Mutations in a minibinder against a Sphingomonas RelE/ParE family toxin

A loop arginine, lying beside an isoleucine, distinguishes the binding site on the target, a type II toxin-antitoxin system RelE/ParE family toxin from Sphingomonas. All structures here, and all gains and losses in binding, are computational estimates rather than measurements.

Target sequence: MRLELTRAAERDLDDLLTFGTTHFGERAADQYYFSFDAAFRLIRDHPRIGEMIDAIEPGFRKLTHRSHRIFYEADDDCVRIVRILHHAMDVDRQL

Starting 90-residue minibinder: QEISEDEFEKLAASLVQQLKSINSSAEKIDPDDLESIEDEFDQIYEKYLEAFVQIEDSDDESEAVVKYQKEFNKTDDDFIDTFDEKIEER

Modelled complex:
């Protein structure tokens, strides 16, 4: 099973790292940023771990990781991380 | 190694009840204690994720798994709503 991030998801990670560095310091922001590696491996190894949210798009799933929700889709060959959004964000506008 | 669907269902039912209890406590908690109850919620949620990955490799879309995914997602959404309201009180 391959794991890919969209360019939007890569930007979401960069943004949360920048936000965290500014507000909580570099060490805490780095720890949080790298905590996503475990979450991504979990999704890759168990693509159905996230709840299916067909109301947004067929086959679309989300998994909560700390203060963020990881939105992804999966097919037989690939897990694609689409967005990583803070739980306070209006998901309809961001997706 | 692996747990059966029946073992998962028992464990998930217990964990969901613990999360619901935490959510009830969160509605009444002193806002200064929010981080402590958030840590408690997160620890239980991690146990659910661990149980999910231990389900036999038929992996899945079984009725019990889908039911509890919906229940855990709802308890998580409820916690986040309560957490956000309490932060506003602080």
């Amino acid at each position: 099973m391959r794991l890919e991030l969209t360019r939007a998801a890569e930007r979401d990670l960069d943004d949360l790292l920048t936000f965290g560095t500014t507000h909580f310091g570099e060490r805490a922001a780095d720890q949080y940023y790298f905590s996503f590696d475990a979450a991504f491996r979990l999704i890759r190894d168990h693509p159905r771990i996230g709840e299916m949210i067909d109301a947004i798009e067929p086959g679309f799933r989300k998994l909560t990781h700390r203060s963020h929700r990881i939105f992804y889709e999966a097919d037989d060959d690939c897990v694609r991380i689409v967005r990583i959004l803070h739980h306070a964000m209006d998901v309809d506008r961001q997706l | 190694q692996e747990i059966s669907e029946d073992e998962f269902e028992k464990l998930a039912a217990s964990l969901v009840q613990q999360l619901k209890s935490i959510n009830s406590s969160a509605e009444k908690i002193d806002p200064d204690d929010l981080e402590s109850i958030e840590d408690e919620f997160d620890q239980i949620y991690e146990k659910y994720l661990e149980a999910f990955v231990q389900i036999e490799d038929s992996d899945d879309e079984s009725e019990a798994v889908v039911k509890y995914q919906k229940e855990f997602n709802k308890t998580d959404d409820d916690f986040i709503d309560t957490f956000d309201e309490k932060i506003e009180e602080r």

Initially, binder helix 2 and the following loop lie against target His46, Arg48 and Ile49, while helix 3 extends across target Glu51, Lys62, Thr64, Arg69 and His87. Each step mutates the running best, beginning with this design.

Step 1, Asp60 to Lys with Asp84 to Tyr, likely makes the binder looser than the running best. Both aspartates only graze the target, whereas loop Lys60 hydrogen bonds to target His46 and helix 3 Tyr84 engages target His86 and His87. These added contacts do not explain the decline.

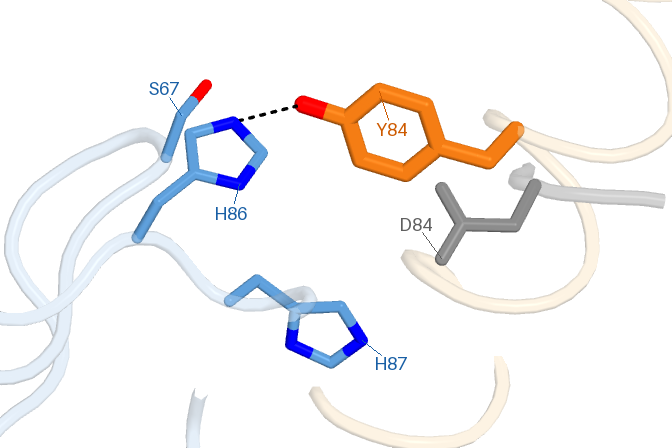
Asp84 to Tyr, with the old side chain gray, the new one orange, and target Ser67, His86 and His87 blue. These views use one predicted model apiece and draw its polar contacts as dashes; the discussion ignores those that don't recur across predictions.

In step 2, predicted affinity after Val53 to Met and Asp84 to Met stands far below that of the running best. On helix 2, Met53 keeps valine's contact with target His46 and adds target Leu42, while Met84 merely brushes target Ala88. The contacts offer no clear cause.

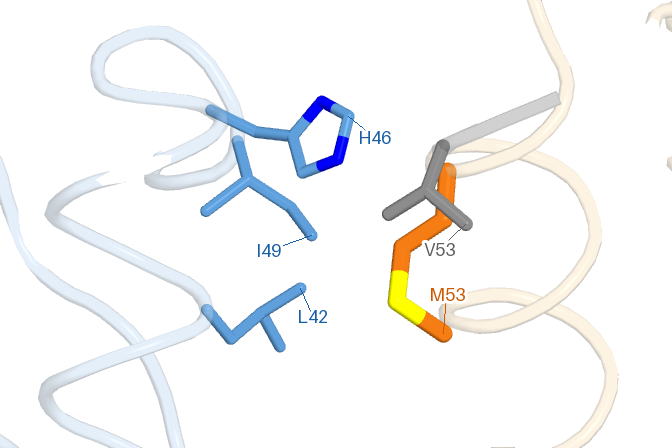
Val53 to Met beside target Leu42, His46 and Ile49.

Step 3 introduces Tyr45 to Ala and Asp77 to Glu, giving a computed decline in binding. Alanine removes a light helix 2 contact with target Leu63 and Thr64, while Glu77 preserves the salt bridges to target Lys62 and Arg69. Binder Glu61 and Asp76 also lose polar contacts, which may contribute.

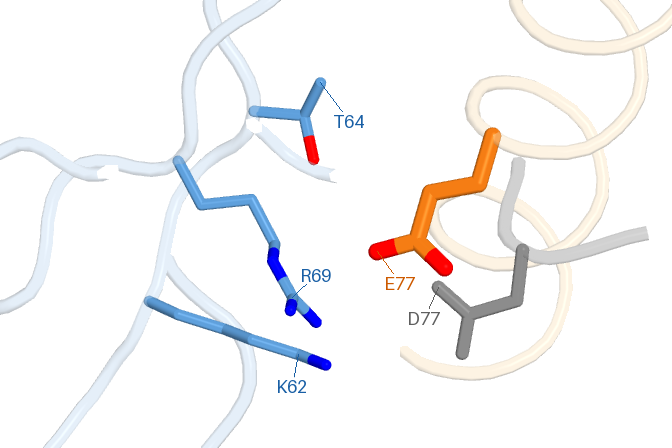
Asp77 to Glu beside target Lys62, Thr64 and Arg69.

Step 4, Leu49 to Val with Asp77 to Ser, is predicted to make a far looser binder. Position 49 on helix 2 shifts from target Ile49 to Leu42, and serine forfeits the salt bridges to target Lys62 and Arg69. Shorter hydrophobic reach and lost charge pairing could both matter.

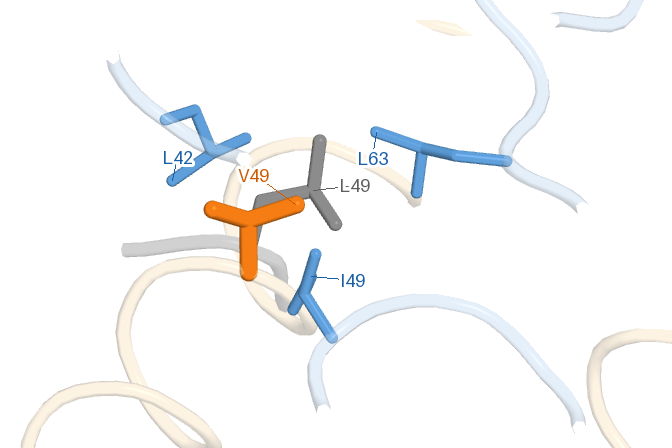
Leu49 to Val beside target Leu42, Ile49 and Leu63.

In step 5, modelled affinity after Leu49 to Phe and Val53 to Glu falls far below that of the running best. The original residues rest on target Ile49 and His46, respectively, but the variant cannot be placed reliably. This patch may tolerate added bulk or charge poorly.

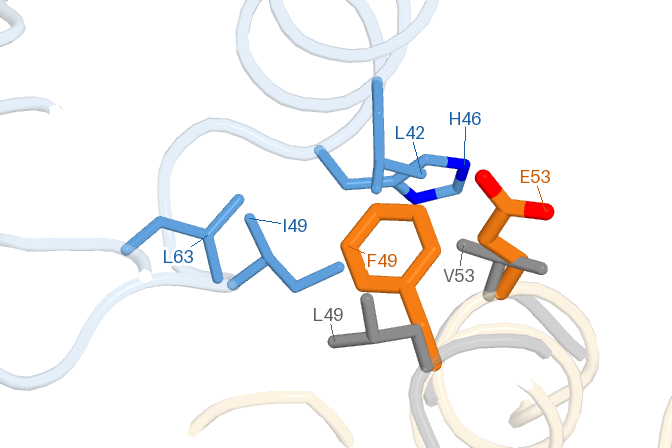
Leu49 to Phe and Val53 to Glu, laid onto the earlier design's pose, with target Leu42, His46, Ile49 and Leu63.

Step 6 brings Phe52 to Leu and Lys70 to Tyr, and a large predicted decline in binding. Binder Phe52 covers target Arg48 and Ile49, whereas binder Lys70 hardly reaches target Glu51. Losing the broad aromatic face is a plausible cause, although the variant's pose is uncertain.

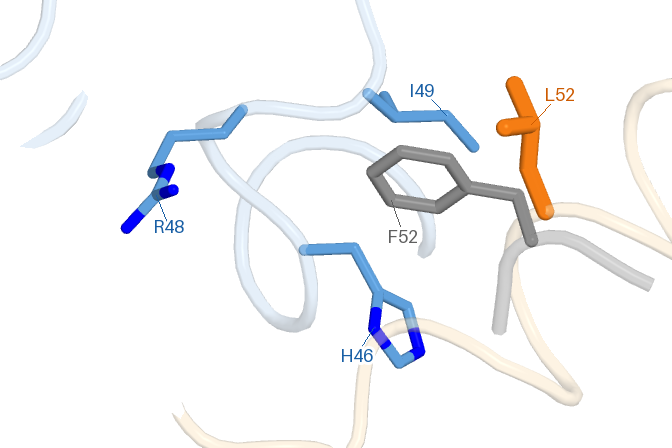
Phe52 to Leu beside target His46, Arg48 and Ile49.

Step 7, Val53 to Asp with Asp76 to Tyr, is expected to loosen binding greatly. Charge replaces the nonpolar group against target His46, and a bulky ring replaces a small hydrogen-bonding partner of target Thor64. Either could disturb the fit, but no dependable pose emerges.

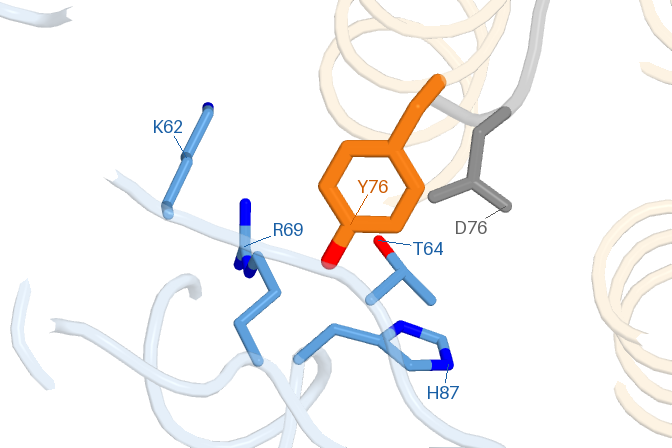
Asp76 to Tyr beside target Lys62, Thr64, Arg69 and His87.

In step 8, computed affinity after Gln69 to Asn and Ile80 to Thr stands below that of the running best. Both helix 3 positions keep their target partners, the Arg48 and Ile49 backbone and His87, respectively. However, target Glu51 loses its hydrogen bond with binder Asn73 and lies near binder Asp77, suggesting charge repulsion.

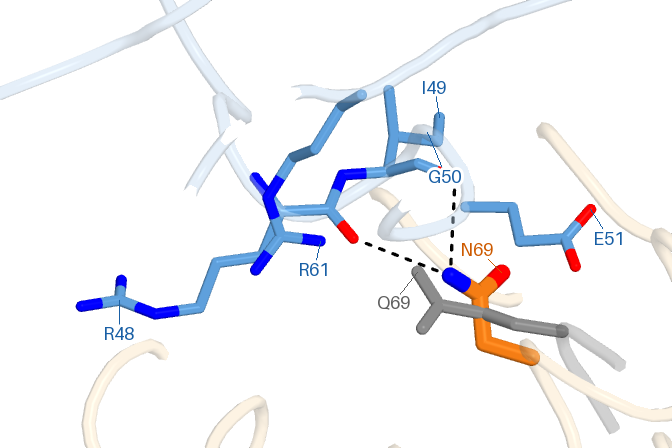
Gln69 to Asn beside target Arg48, Ile49, Gly50 and Glu51.

Step 9 introduces Asp77 to Glu and Ile80 to Tyr, giving a large predicted improvement in binding. Where isoleucine meets only target His87, Tyr80 also lies against target Arg66 and Ser67 and hydrogen bonds to the Arg66 backbone. Its hydroxyl-tipped ring appears well suited to spanning these loops, although neither mutation is tested alone. Glu77 keeps the salt bridge to target Lys62 but not Arg69. Elsewhere, binder Leu49 reaches target Leu42, and binder Ser58 and Asp59 gain backbone hydrogen bonds with target Arg48. Both mutations carry forward into the new running best.

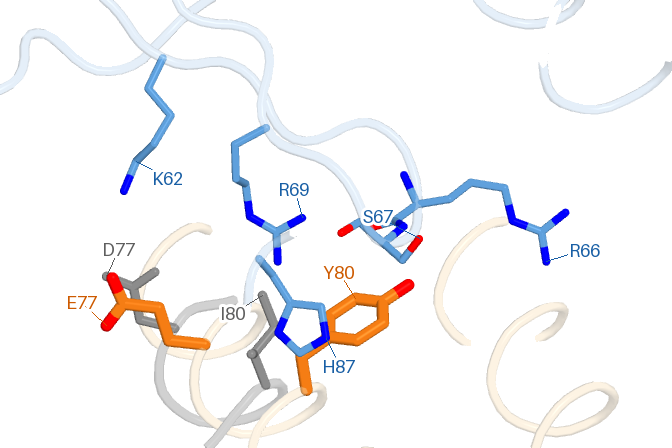
Ile80 to Tyr and Asp77 to Glu beside target Lys62, Arg66, Ser67, Arg69 and His87.

Step 10, Glu38 to Gln with Glu61 to Ala, is predicted to make the binder looser than this running best. Position 38 on helix 2 trades a salt bridge with target Arg66 for a hydrogen bond to target Ser67. Loop position 61 loses its packing against target Arg48 and salt bridge to target Arg61. These arginines probably favor acidic partners.

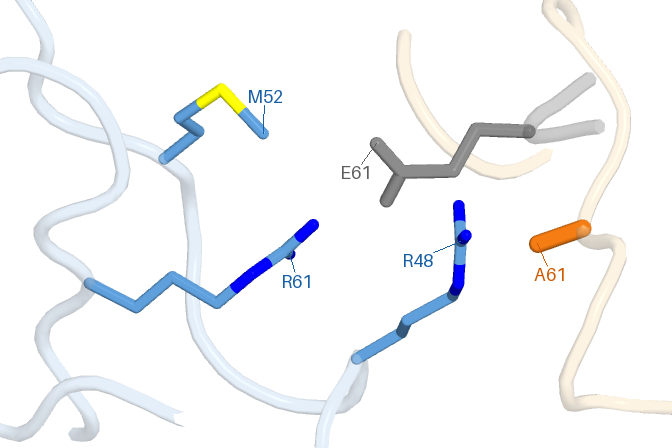
Glu61 to Ala beside target Arg48, Met52 and Arg61.

In step 11, expected affinity after Leu49 to Val and Lys70 to Leu lies far below that of the running best. Position 70 still contacts target Glu51, but without a complementary charge. Val49 again loses target Ile49, suggesting that valine is too short, and binder Tyr45 leaves target Thor64.

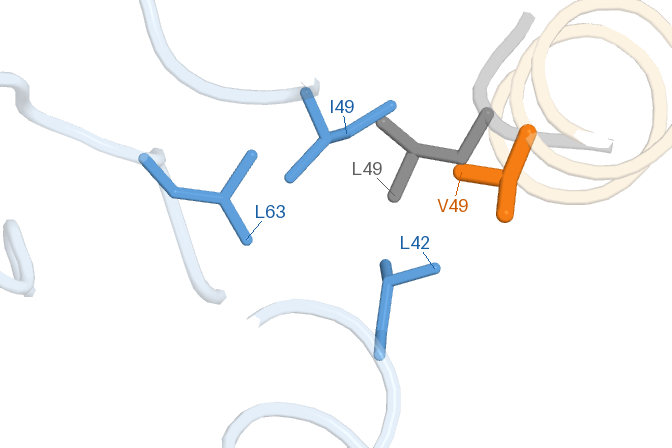
Leu49 to Val among target Leu42, Ile49 and Leu63.

Step 12 brings Asp42 to Arg and Asp59 to Ala, and a modelled decline in binding. Arginine on helix 2 removes a salt bridge to target Arg66 and may repel it. Ala59 loses the backbone hydrogen bond with target Arg48, although binder Asp60 gains a salt bridge there.

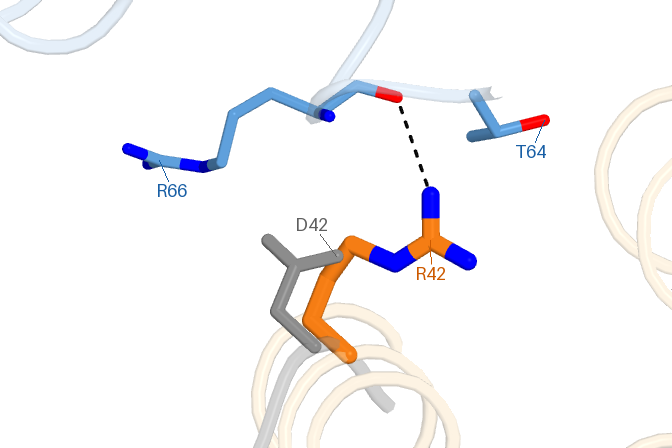
Asp42 to Arg beside target Thr64 and Arg66.

Step 13, Val53 to Pro with Asp59 to Glu, likely makes the binder looser than the running best. The respective contacts with target His46 and Arg48 persist and do not explain the prediction. Proline, lacking an amide hydrogen, may destabilize helix 2.

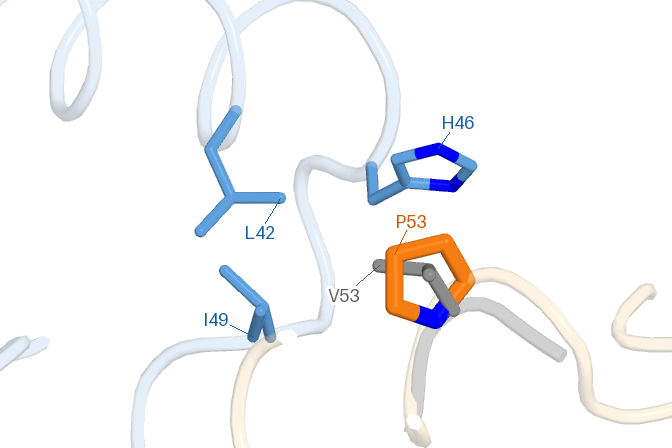
Val53 to Pro beside target Leu42, His46 and Ile49.

In step 14, predicted affinity after Leu49 to Met and Asp59 to Phe stands below that of the running best. Methionine keeps leucine's partners and adds target Leu63, but binder positions 58 and 59 lose their backbone hydrogen bonds with target Arg48. Those losses may outweigh the extra packing.

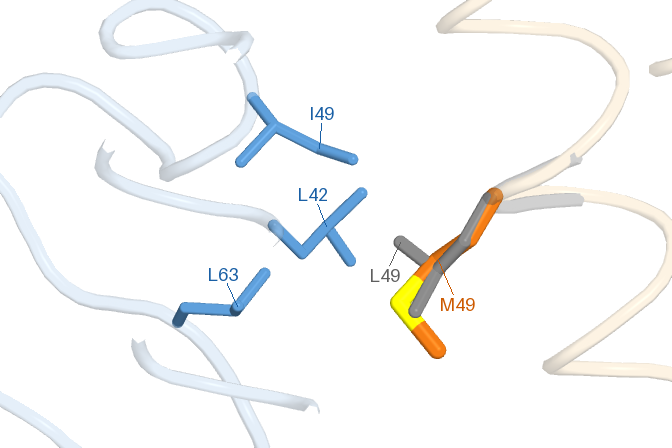
Leu49 to Met beside target Leu42, Ile49 and Leu63.

Step 15 introduces Glu77 to Gln and Asp84 to Gly, giving a large computed decline in binding. Neutral Gln77 gives up the salt bridge to target Lys62 and rests against target Arg93. Gly84 loses a hydrogen bond to target His87 and may also weaken helix 3.

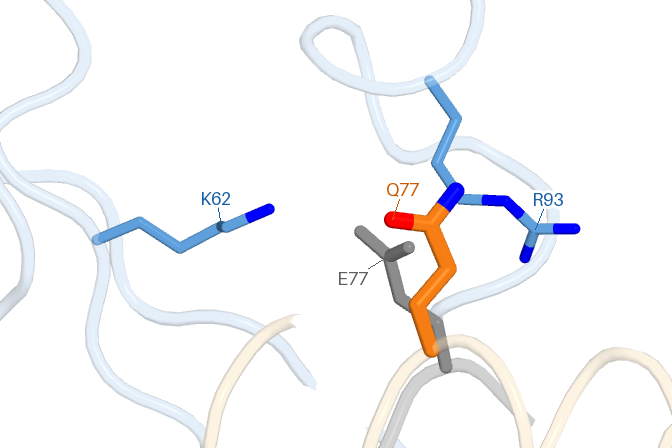
Glu77 to Gln beside target Lys62 and Arg93.

Step 16, Asp59 to Ala with Tyr80 to His, is predicted to make a much looser binder. Histidine retains tyrosine's contacts, so these reveal no cause. Binder positions 58, 59 and 61 lose contacts with target Arg48, while binder Glu56 engages target His46 and Arg48. This rearrangement or the smaller ring could be responsible.

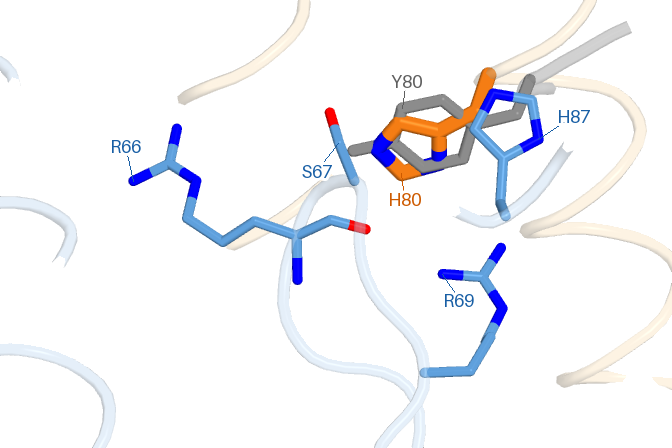
Tyr80 to His beside target Arg66, Ser67, Arg69 and His87.

In step 17, modelled affinity after Asp60 to Glu and Gln69 to Met falls below that of the running best. Position 60 still only skims target Arg48. Met69 lies against target Ile49, Gly50 and Glu51 but cannot reproduce glutamine's hydrogen bonds to the target backbone, probably a poor exchange.

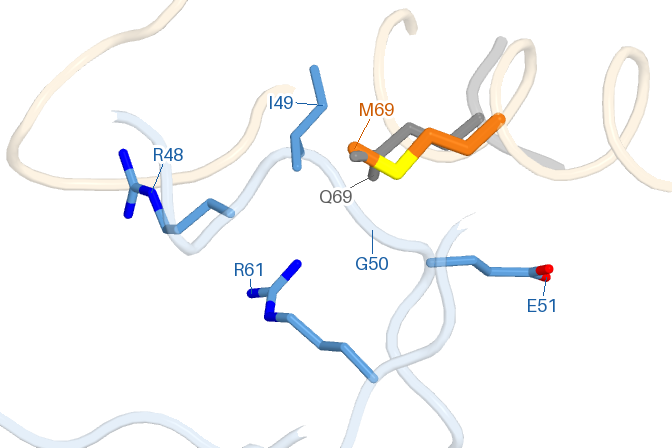
Gln69 to Met beside target Arg48, Ile49, Gly50 and Glu51.

Step 18 brings Asp60 to Gln and Asp76 to Thr, and a predicted improvement in binding. Gln60 turns a marginal contact with target Arg48 into packing and a hydrogen bond, while backbone bonding to that arginine shifts from binder Ser58 and Asp59 to Asp57. Thr76 stays against target Thor64 but loses aspartate's hydrogen bond there and its salt bridge to target Arg69. Closer engagement of the loop may outweigh these losses, although the mutations are not separated. Both carry forward.

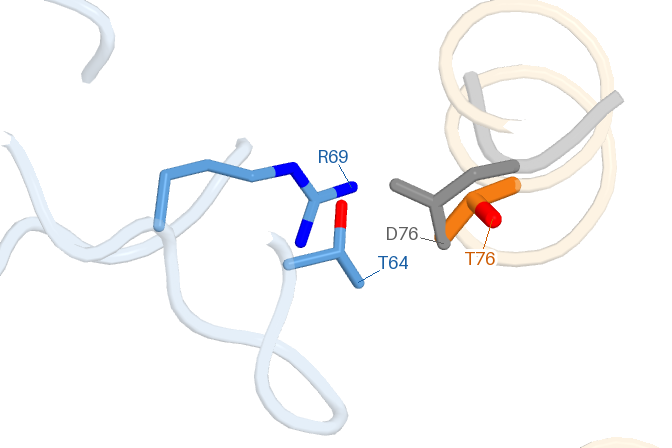
Asp76 to Thr beside target Thor64 and Arg69.

The step 18 design is the best overall, with predicted binding far above that of the start. It carries Asp60 to Gln, Asp76 to Thr, Asp77 to Glu and Ile80 to Tyr.

Final sequence: QEISEDEFEKLAASLVQQLKSINSSAEKIDPDDLESIEDEFDQIYEKYLEAFVQIEDSDQESEAVVKYQKEFNKTTEDFYDTFDEKIEER

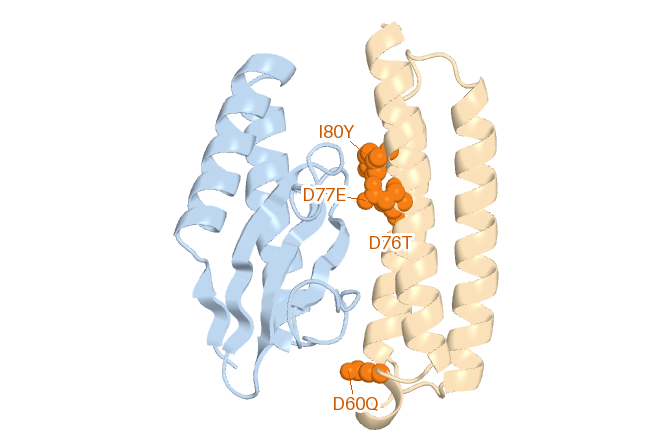
The final complex, with the target pale blue, the binder pale orange and side chains that differ from the start as orange spheres.

The predictions, all from paired mutations, favor a nonpolar patch of binder Leu49, Phe52 and Val53 against target Leu42, His46, Arg48 and Ile49. Around it they favor binder Gln60 at target Arg48, Gln69 bonding to the target backbone, and binder Tyr45 and a compact Thr76 at target Thor64. Binder Tyr80 spans target Arg66, Ser67 and His87. Acidic binder residues suit the remaining surface: in the final model, Glu38, Asp39 and Asp42 pair with target Arg66, Glu61 with target Arg61, Glu77 with target Arg69, and Asp84 with target His87. The predictions disfavor variants that shorten binder residues 49, 52 or 69, put charge, methionine or proline at 53, add bulk at 76, shrink the ring at 80, or remove the negative charge at 38, 42, 61, 77 or 84.